# Designing a minibinder against a ferric uptake regulation protein

An arginine projects from a helix in the middle of this binding site, offering a positive charge at its tip and a hydrocarbon stem that other side chains can lie against. It belongs to our target, the ferric uptake regulation protein from Chloroflexota, and the partner is a 69-residue helical minibinder. The structures and outcomes described here are all computational predictions, not experimental measurements.

Target sequence: MAQFADQARQTITAEGGRMTEQRQIILDVIDRSHEHLTADDITARARRLDRTINSSTVYRTLSLLKDRGLIKARCYTQDTHREVFEPTPNTEHYHFTCLRCGKVIEFESKHVPALRAHLQNEFGVEVQTACLCLTGLCDKCRGK

Starting binder sequence: SERIRAIRRELLIDLRLLDEHFAMEFRKWREAKARGRATDEDYRELEEEYRRDKQEIEDDYQEMIREAQ

The predicted pose of the binder on its target:
Amino acid sequence: MAQFADQARQTITAEGGRMTEQRQIILDVIDRSHEHLTADDITARARRLDRTINSSTVYRTLSLLKDRGLIKARCYTQDTHREVFEPTPNTEHYHFTCLRCGKVIEFESKHVPALRAHLQNEFGVEVQTACLCLTGLCDKCRGK
Amino acid sequence: SERIRAIRRELLIDLRLLDEHFAMEFRKWREAKARGRATDEDYRELEEEYRRDKQEIEDDYQEMIREAQ
Repeated sequence: MAQFADQARQTITAEGGRMTEQRQIILDVIDRSHEHLTADDITARARRLDRTINSSTVYRTLSLLKDRGLIKARCYTQDTHREVFEPTPNTEHYHFTCLRCGKVIEFESKHVPALRAHLQNEFGVEVQTACLCLTGLCDKCRGK
Repeated sequence: SERIRAIRRELLIDLRLLDEHFAMEFRKWREAKARGRATDEDYRELEEEYRRDKQEIEDDYQEMIREAQ
């Protein structure tokens, strides 16, 4: 709970950014969530504590946190308007989204390091992050 | 000072992020207007919100600069 919000607060202020009460509320919403939230989800939850919080404040806070590596934006589908946000994890994980029912399966895979090594060997690049947006039909939906 | 330079850098970043957000909101308004789902009053509300947010950001950072001096 407090570890992400405390770290983010310290980073923002150390870098010369302003730490407002509204930003603290947004950090707390992200820190308390066990789910990955869209910007709209975060805005709605933050407004339950301070109804003057607007989407501009949420967008700017999320963009700041993302630029500093404190949160990650992920897409459950190829729809780029439905990014979800989570505190940056210590380990990478990926997700599969069912296009019919929206079921999300989170997973890790040993094959991603192999893919990174392949790209580095073939093209001489340094892969710093991997983002996978896997979509299809879940076990229940694929039989229909 | 280095602290003041950091605060000014963050002001510019915050203003750029504000501009990016409102560019998206104005684009959404244009699309909705074309489909008959938004009004000129919605546009004026966005403009007013932009001006308020911009002024608040500028005021907050100016105060931070004064406190750092």

That arginine is the target's R60. In the starting model, binder residues D14, L17, L18 and I57 surround it. On one side of it lie the target's N54, S55, S56 and Y59; on the other are its S63, L64 and R68, along with R23 and a loop running from G16 to R18. Each step makes one or more replacements in the baseline, meaning the best design so far, and is judged against it.

## The edges of the site

Step 1 is I13R, which is expected to hurt. The binder's I13 has no consistent contact with the target. Arginine reaches the target's L64 and forms a salt bridge with its D67, but also comes near its R68. Repulsion between the two arginines may outweigh the new pairing.

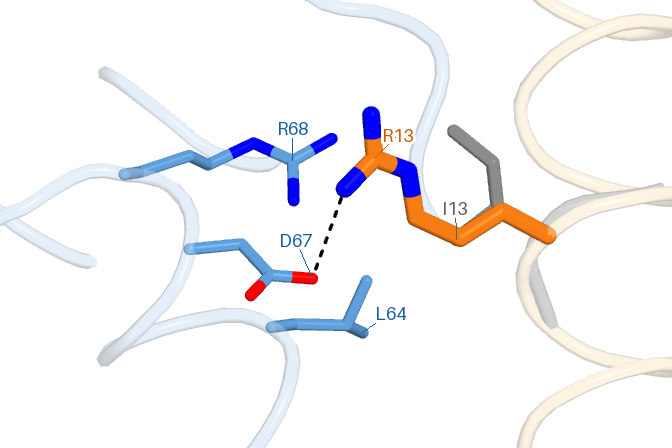
I13R beside target L64, D67 and R68, with the old side chain in gray, the new one in orange and target residues in blue. Dashes in these pictures mark polar contacts in a single prediction; only those that persist from model to model count as bonds in the text.

Step 2, D53T, is disfavored by the calculation. The aspartate, on the binder's second helix, hydrogen-bonds to the target's N54 and S56. With threonine, the binder cannot be placed reliably, so there are no new contacts to interpret.

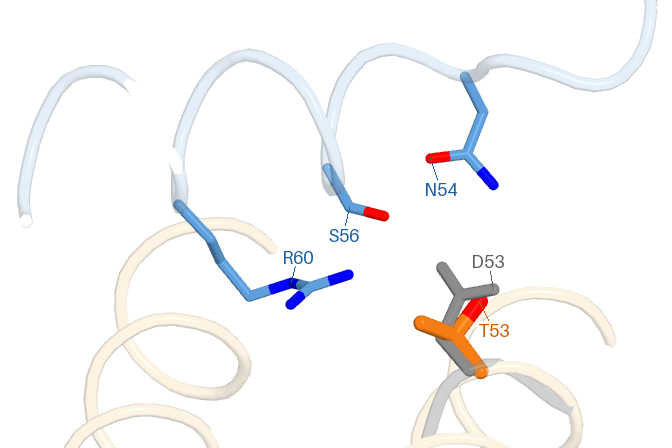
D53T with target N54, S56 and R60.

Step 3 combines D60W/Y61D and leaves predicted binding about the same. Tryptophan still rests against the target's R18 but cannot keep the aspartate's salt bridge. At binder position 61, aspartate loses the tyrosine's packing and backbone hydrogen bond with R18, while the binder's L17 gains contact with target Y59. These contacts with R18 may be dispensable, or the two replacements may offset each other. The starting design remains the baseline.

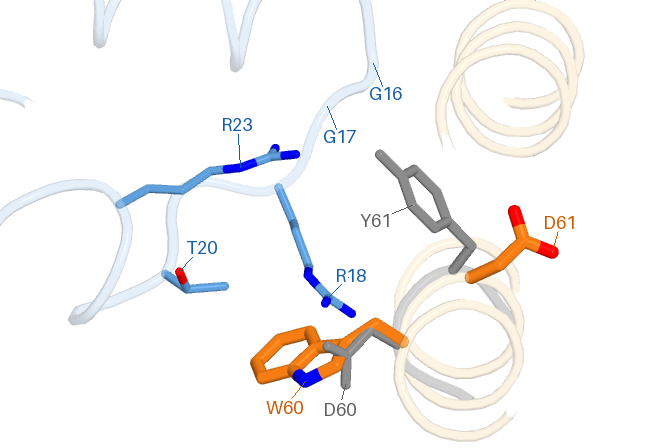
D60W/Y61D near target G16, G17, R18, T20 and R23.

## The helix face from S55 to S63

In step 4, L17K is expected to hurt. The leucine, on the binder's first helix, lies against the target's R60 and S63. Lysine keeps that packing and adds a hydrogen bond to S63 and a salt bridge to target D67, and the binder's E63 pairs with target R18. However, binder H21 loses its hydrogen bond to the backbone of target S56, and binder Y61 stops packing on R18. The added polar contacts may not repay the cost of shielding a charge from water so close to R60.

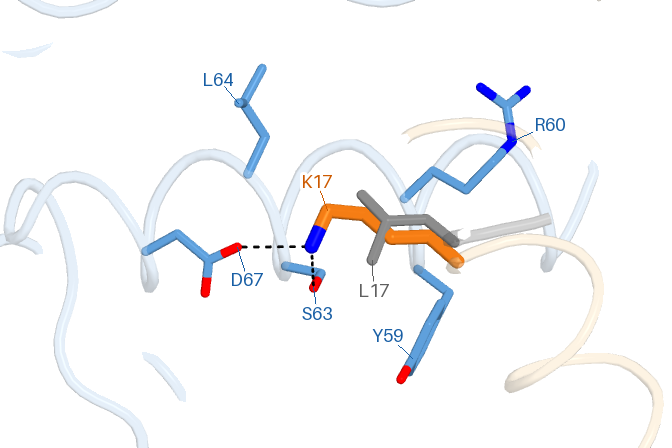
L17K among target Y59, R60, S63, L64 and D67.

The calculation strongly disfavors step 5, L17W. Leucine's fit against target R60 and S63 gives way to a model with no trustworthy binding arrangement. A plausible reading is that the large, rigid indole ring does not fit the space.

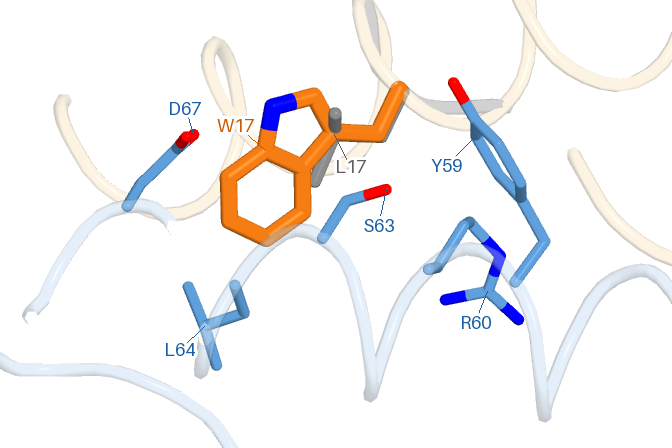
L17W laid onto the earlier design's pose, with target Y59, R60, S63, L64 and D67.

Step 6 pairs H21F/M24Q and is expected to help, so both replacements enter the baseline. The binder's H21 packs against target S55, S56 and Y59, hydrogen-bonding to S55 and the backbone of S56. Phenylalanine covers the same residues without those bonds, while glutamine only grazes the Y59 that methionine lay against. A less polar ring may suit this patch, but the gain cannot be assigned to either replacement alone.

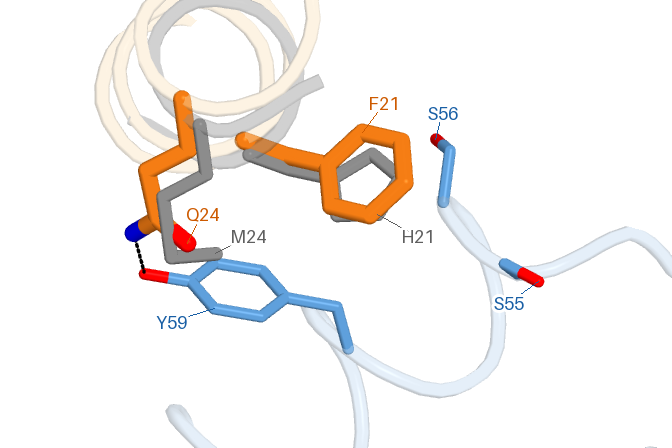
H21F/M24Q facing target S55, S56 and Y59.

## The second helix and the glycine loop

Step 7, A6S/I57Q, is expected to hurt badly. The binder's A6 only brushes target E15 and G16, whereas its I57 packs against target R60. The variant has no dependable placement on the target. Losing a nonpolar neighbor of R60 is a possible cause, but serine could also weaken the first helix, and this step cannot separate the two.

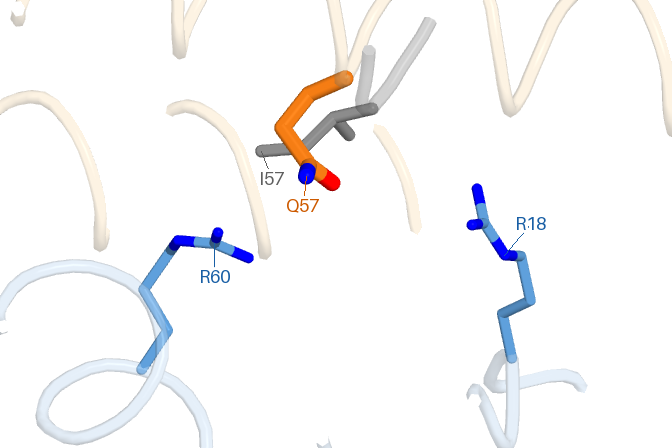
I57Q with target R18 and R60.

The calculation favors step 8, E10M, which joins the baseline. The binder's glutamate packs along target E15, G16 and G17 and forms a salt bridge with R68, but it sits close to the like charge of E15. Methionine stays against E15 and G16 and reaches the target's L64. Elsewhere, binder E67 pairs with target R18, and binder Y61 loses its contacts with that arginine. Relief of repulsion and new hydrophobic packing probably outweigh the lost bridge to R68.

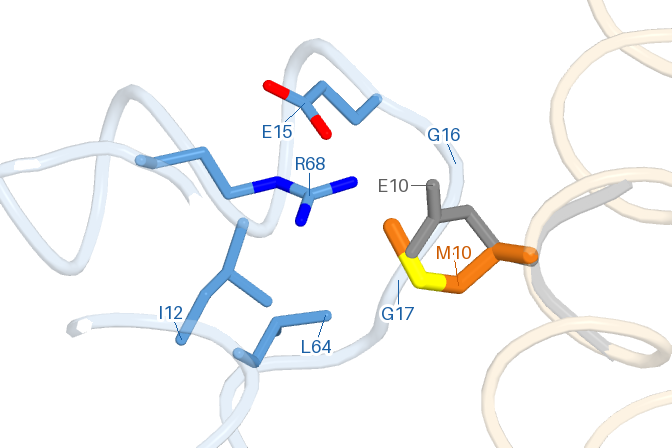
E10M among target I12, E15, G16, G17, L64 and R68.

Step 9, D53S, makes little predicted difference and is not kept. Serine gives up the hydrogen bonds to target N54 and S56 and hardly reaches either residue, so those bonds appear nonessential in this baseline. Threonine's result in step 2 may therefore reflect its branched shape, which suits helices poorly, although that step used an earlier baseline.

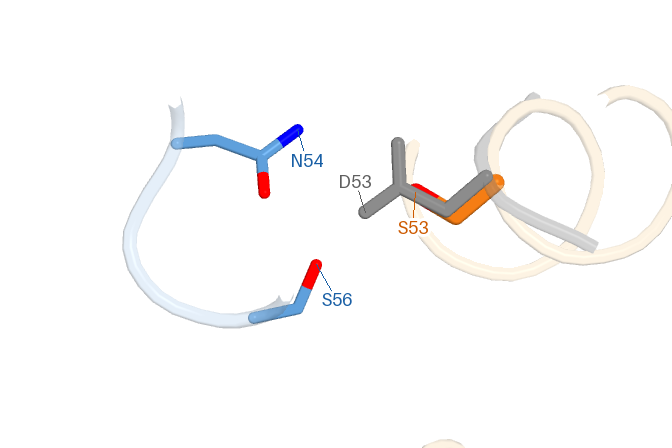
D53S beside target N54 and S56.

## Around R60

With I57V in step 10, the calculation shows no clear preference, and isoleucine stays. Valine is one carbon shorter and makes only glancing contact with the target's R60. Close packing from this position seems optional, at least when the side chain remains nonpolar.

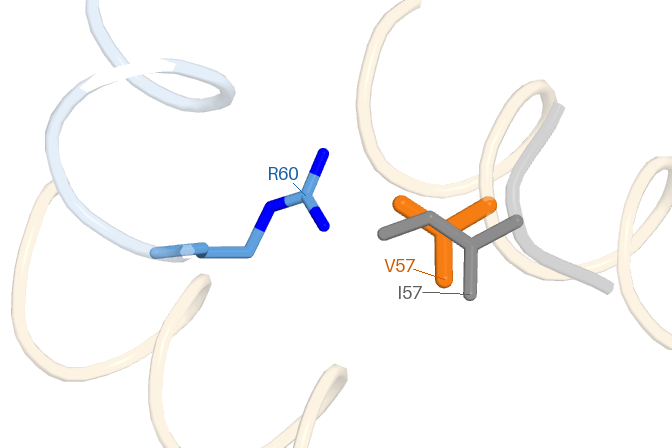
I57V next to target R60.

Step 11 tries L17I, and the calculation disfavors it. Isoleucine keeps leucine's contacts with target R60 and S63 and adds Y59, but the binder's E20 loses its hydrogen bond to Y59. Since the two side chains are the same size and both nonpolar, shape is the likely issue: branching nearer the backbone may disturb the local fit.

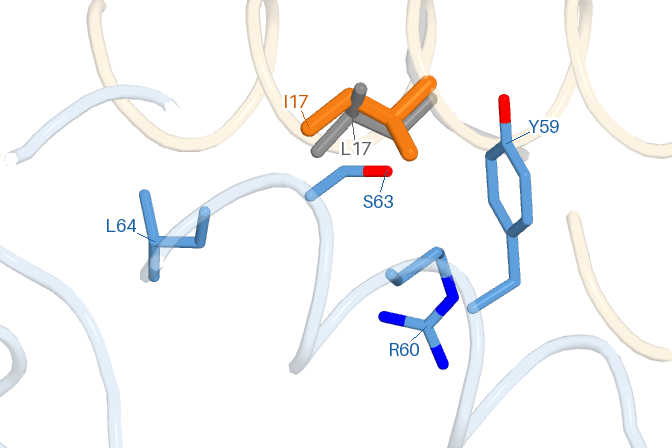
L17I with target Y59, R60, S63 and L64.

A large loss of binding is expected from step 12, L18K. The binder's leucine rests on target R60, and the lysine variant yields no convincing bound structure. Placing a positive charge beside that arginine is the probable difficulty.

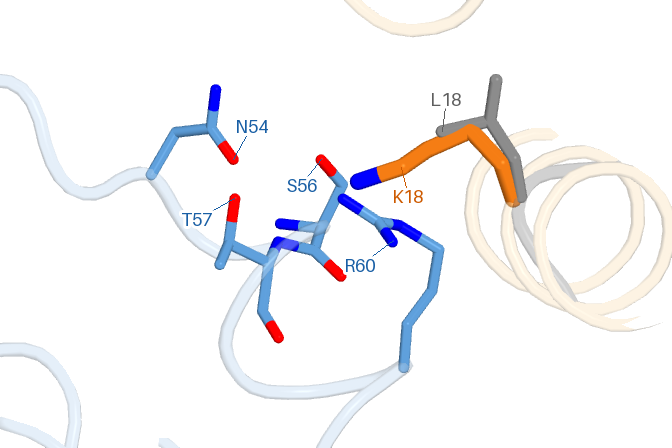
L18K laid onto the earlier design's pose, with target N54, S56, T57 and R60.

Step 13, L17D, is strongly disfavored. Aspartate still touches target R60 and trades packing on S63 for a hydrogen bond. The binder's R16 gains a salt bridge to target D67, while its I7 loses contact with target G16. Taken together, the variants at binder position 17 suggest a space that needs both leucine's nonpolar character and its shape.

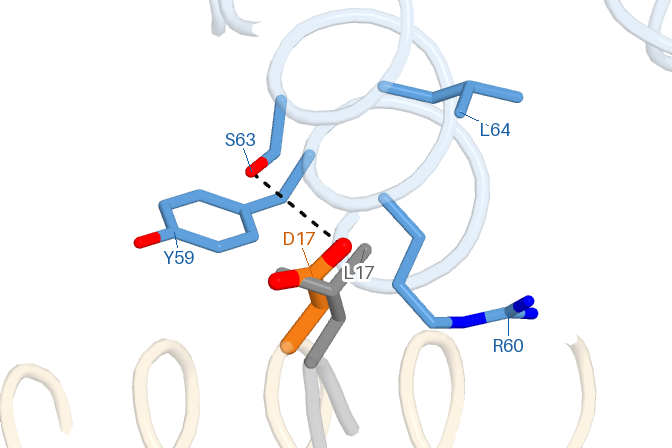
L17D with target Y59, R60, S63 and L64.

## The aromatic patch, the arginines and the loop

F21Y, in step 14, is expected neither to help nor to hurt, and phenylalanine stays. Either ring packs against the target's S55, S56 and Y59. The added hydroxyl finds no hydrogen-bonding partner on the target, which fits the idea that the ring supplies the useful contact.

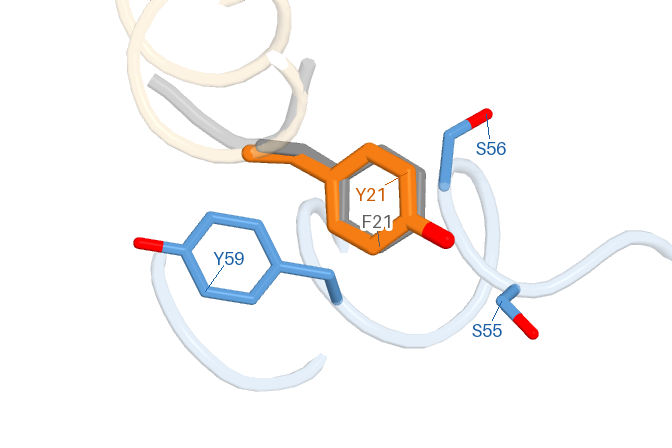
F21Y facing target S55, S56 and Y59.

Step 15 makes L18D, which the calculation rates about level with the baseline, so leucine is retained. Aspartate keeps the contact with target R60 and adds a salt bridge to it, perhaps just repaying the loss of hydrophobic surface. Set beside step 12, this suggests that the sign of a charge matters at binder position 18.

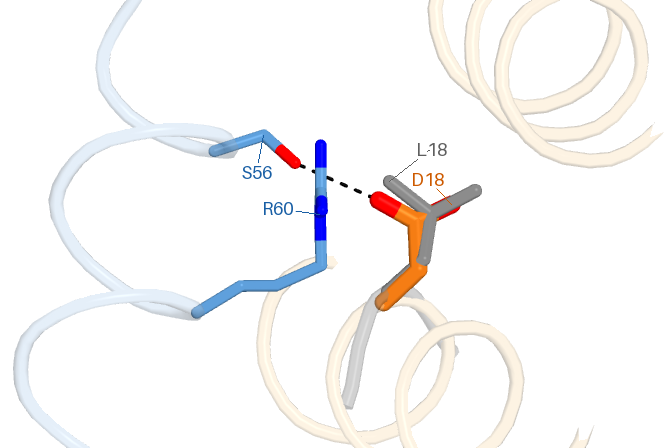
L18D near target S56 and R60.

Step 16, D14E, is expected to help and is carried forward. The binder's aspartate forms salt bridges with target R23 and R60 and packs on R60. Glutamate keeps the bridges without that packing, and binder Y61 gains contact with target G17. The extra methylene may let the carboxylate meet the arginines at a better distance or angle.

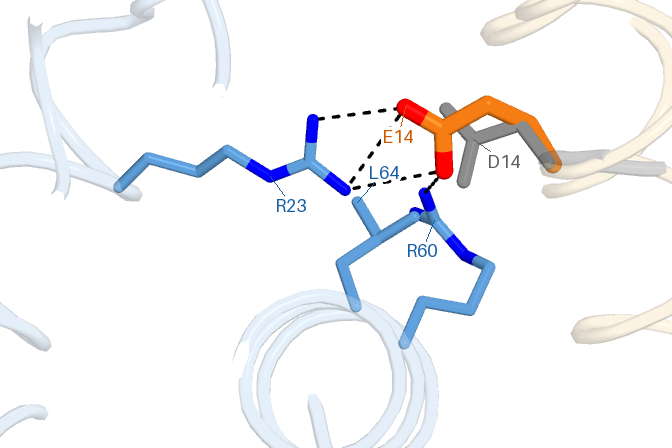
D14E with target R23, R60 and L64.

In step 17, I7V has no appreciable predicted effect, and isoleucine is kept. Both side chains lie against the target's G16, so the extra carbon seems to add little there.

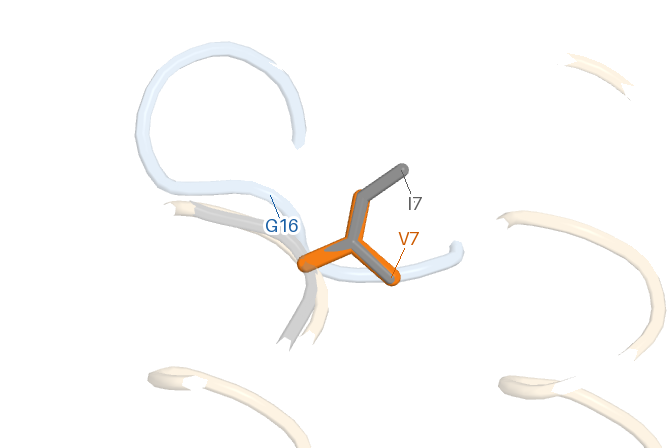
I7V beside target G16.

## The resulting complex

The best design is the baseline from step 16, carrying E10M/D14E/H21F/M24Q. The calculation favors it by a wide margin over the starting design and models its interface with confidence. In that model, the binder's Q24 hydrogen-bonds to target Y59, and its R3 to the backbone of target T13.

Final binder sequence: SERIRAIRRMLLIELRLLDEFFAQEFRKWREAKARGRATDEDYRELEEEYRRDKQEIEDDYQEMIREAQ

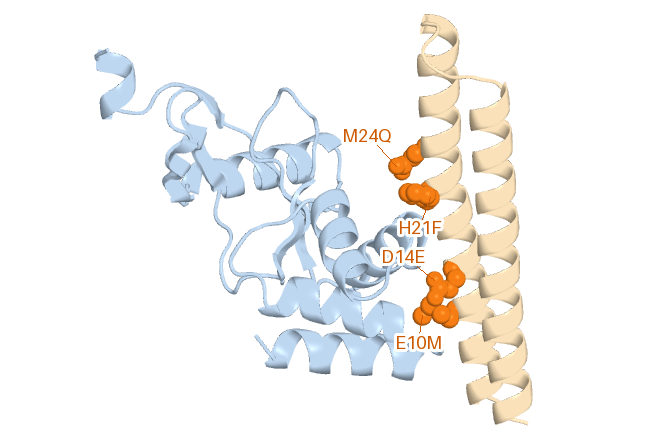
The final complex, with the target in pale blue, the binder in pale orange and the side chains that differ from the start as orange spheres.

## What this target wants from a binder

The predictions favor an interface carried mainly by the binder's first helix. Position 14 does better with glutamate than aspartate in reaching target R23 and R60. Position 17 prefers leucine, against target R60, S63 and L64, to every alternative tried. Position 10 favors methionine, a neutral, flexible side chain between the target's glycine loop and L64. Position 21 suits phenylalanine or tyrosine over target S55, S56 and Y59, with the gain from phenylalanine seen only alongside glutamine at 24.

The calculations allow more freedom elsewhere in the binder: leucine or aspartate at 18, isoleucine or valine at 7 and 57, and aspartate or serine at 53. They argue against positive charge at 13, 17 and 18, against aspartate, tryptophan or isoleucine at 17, and against threonine at 53 or the A6S/I57Q pair. A new salt bridge alone is no assurance of better predicted binding here, where shape and neighboring charges appear to count for as much.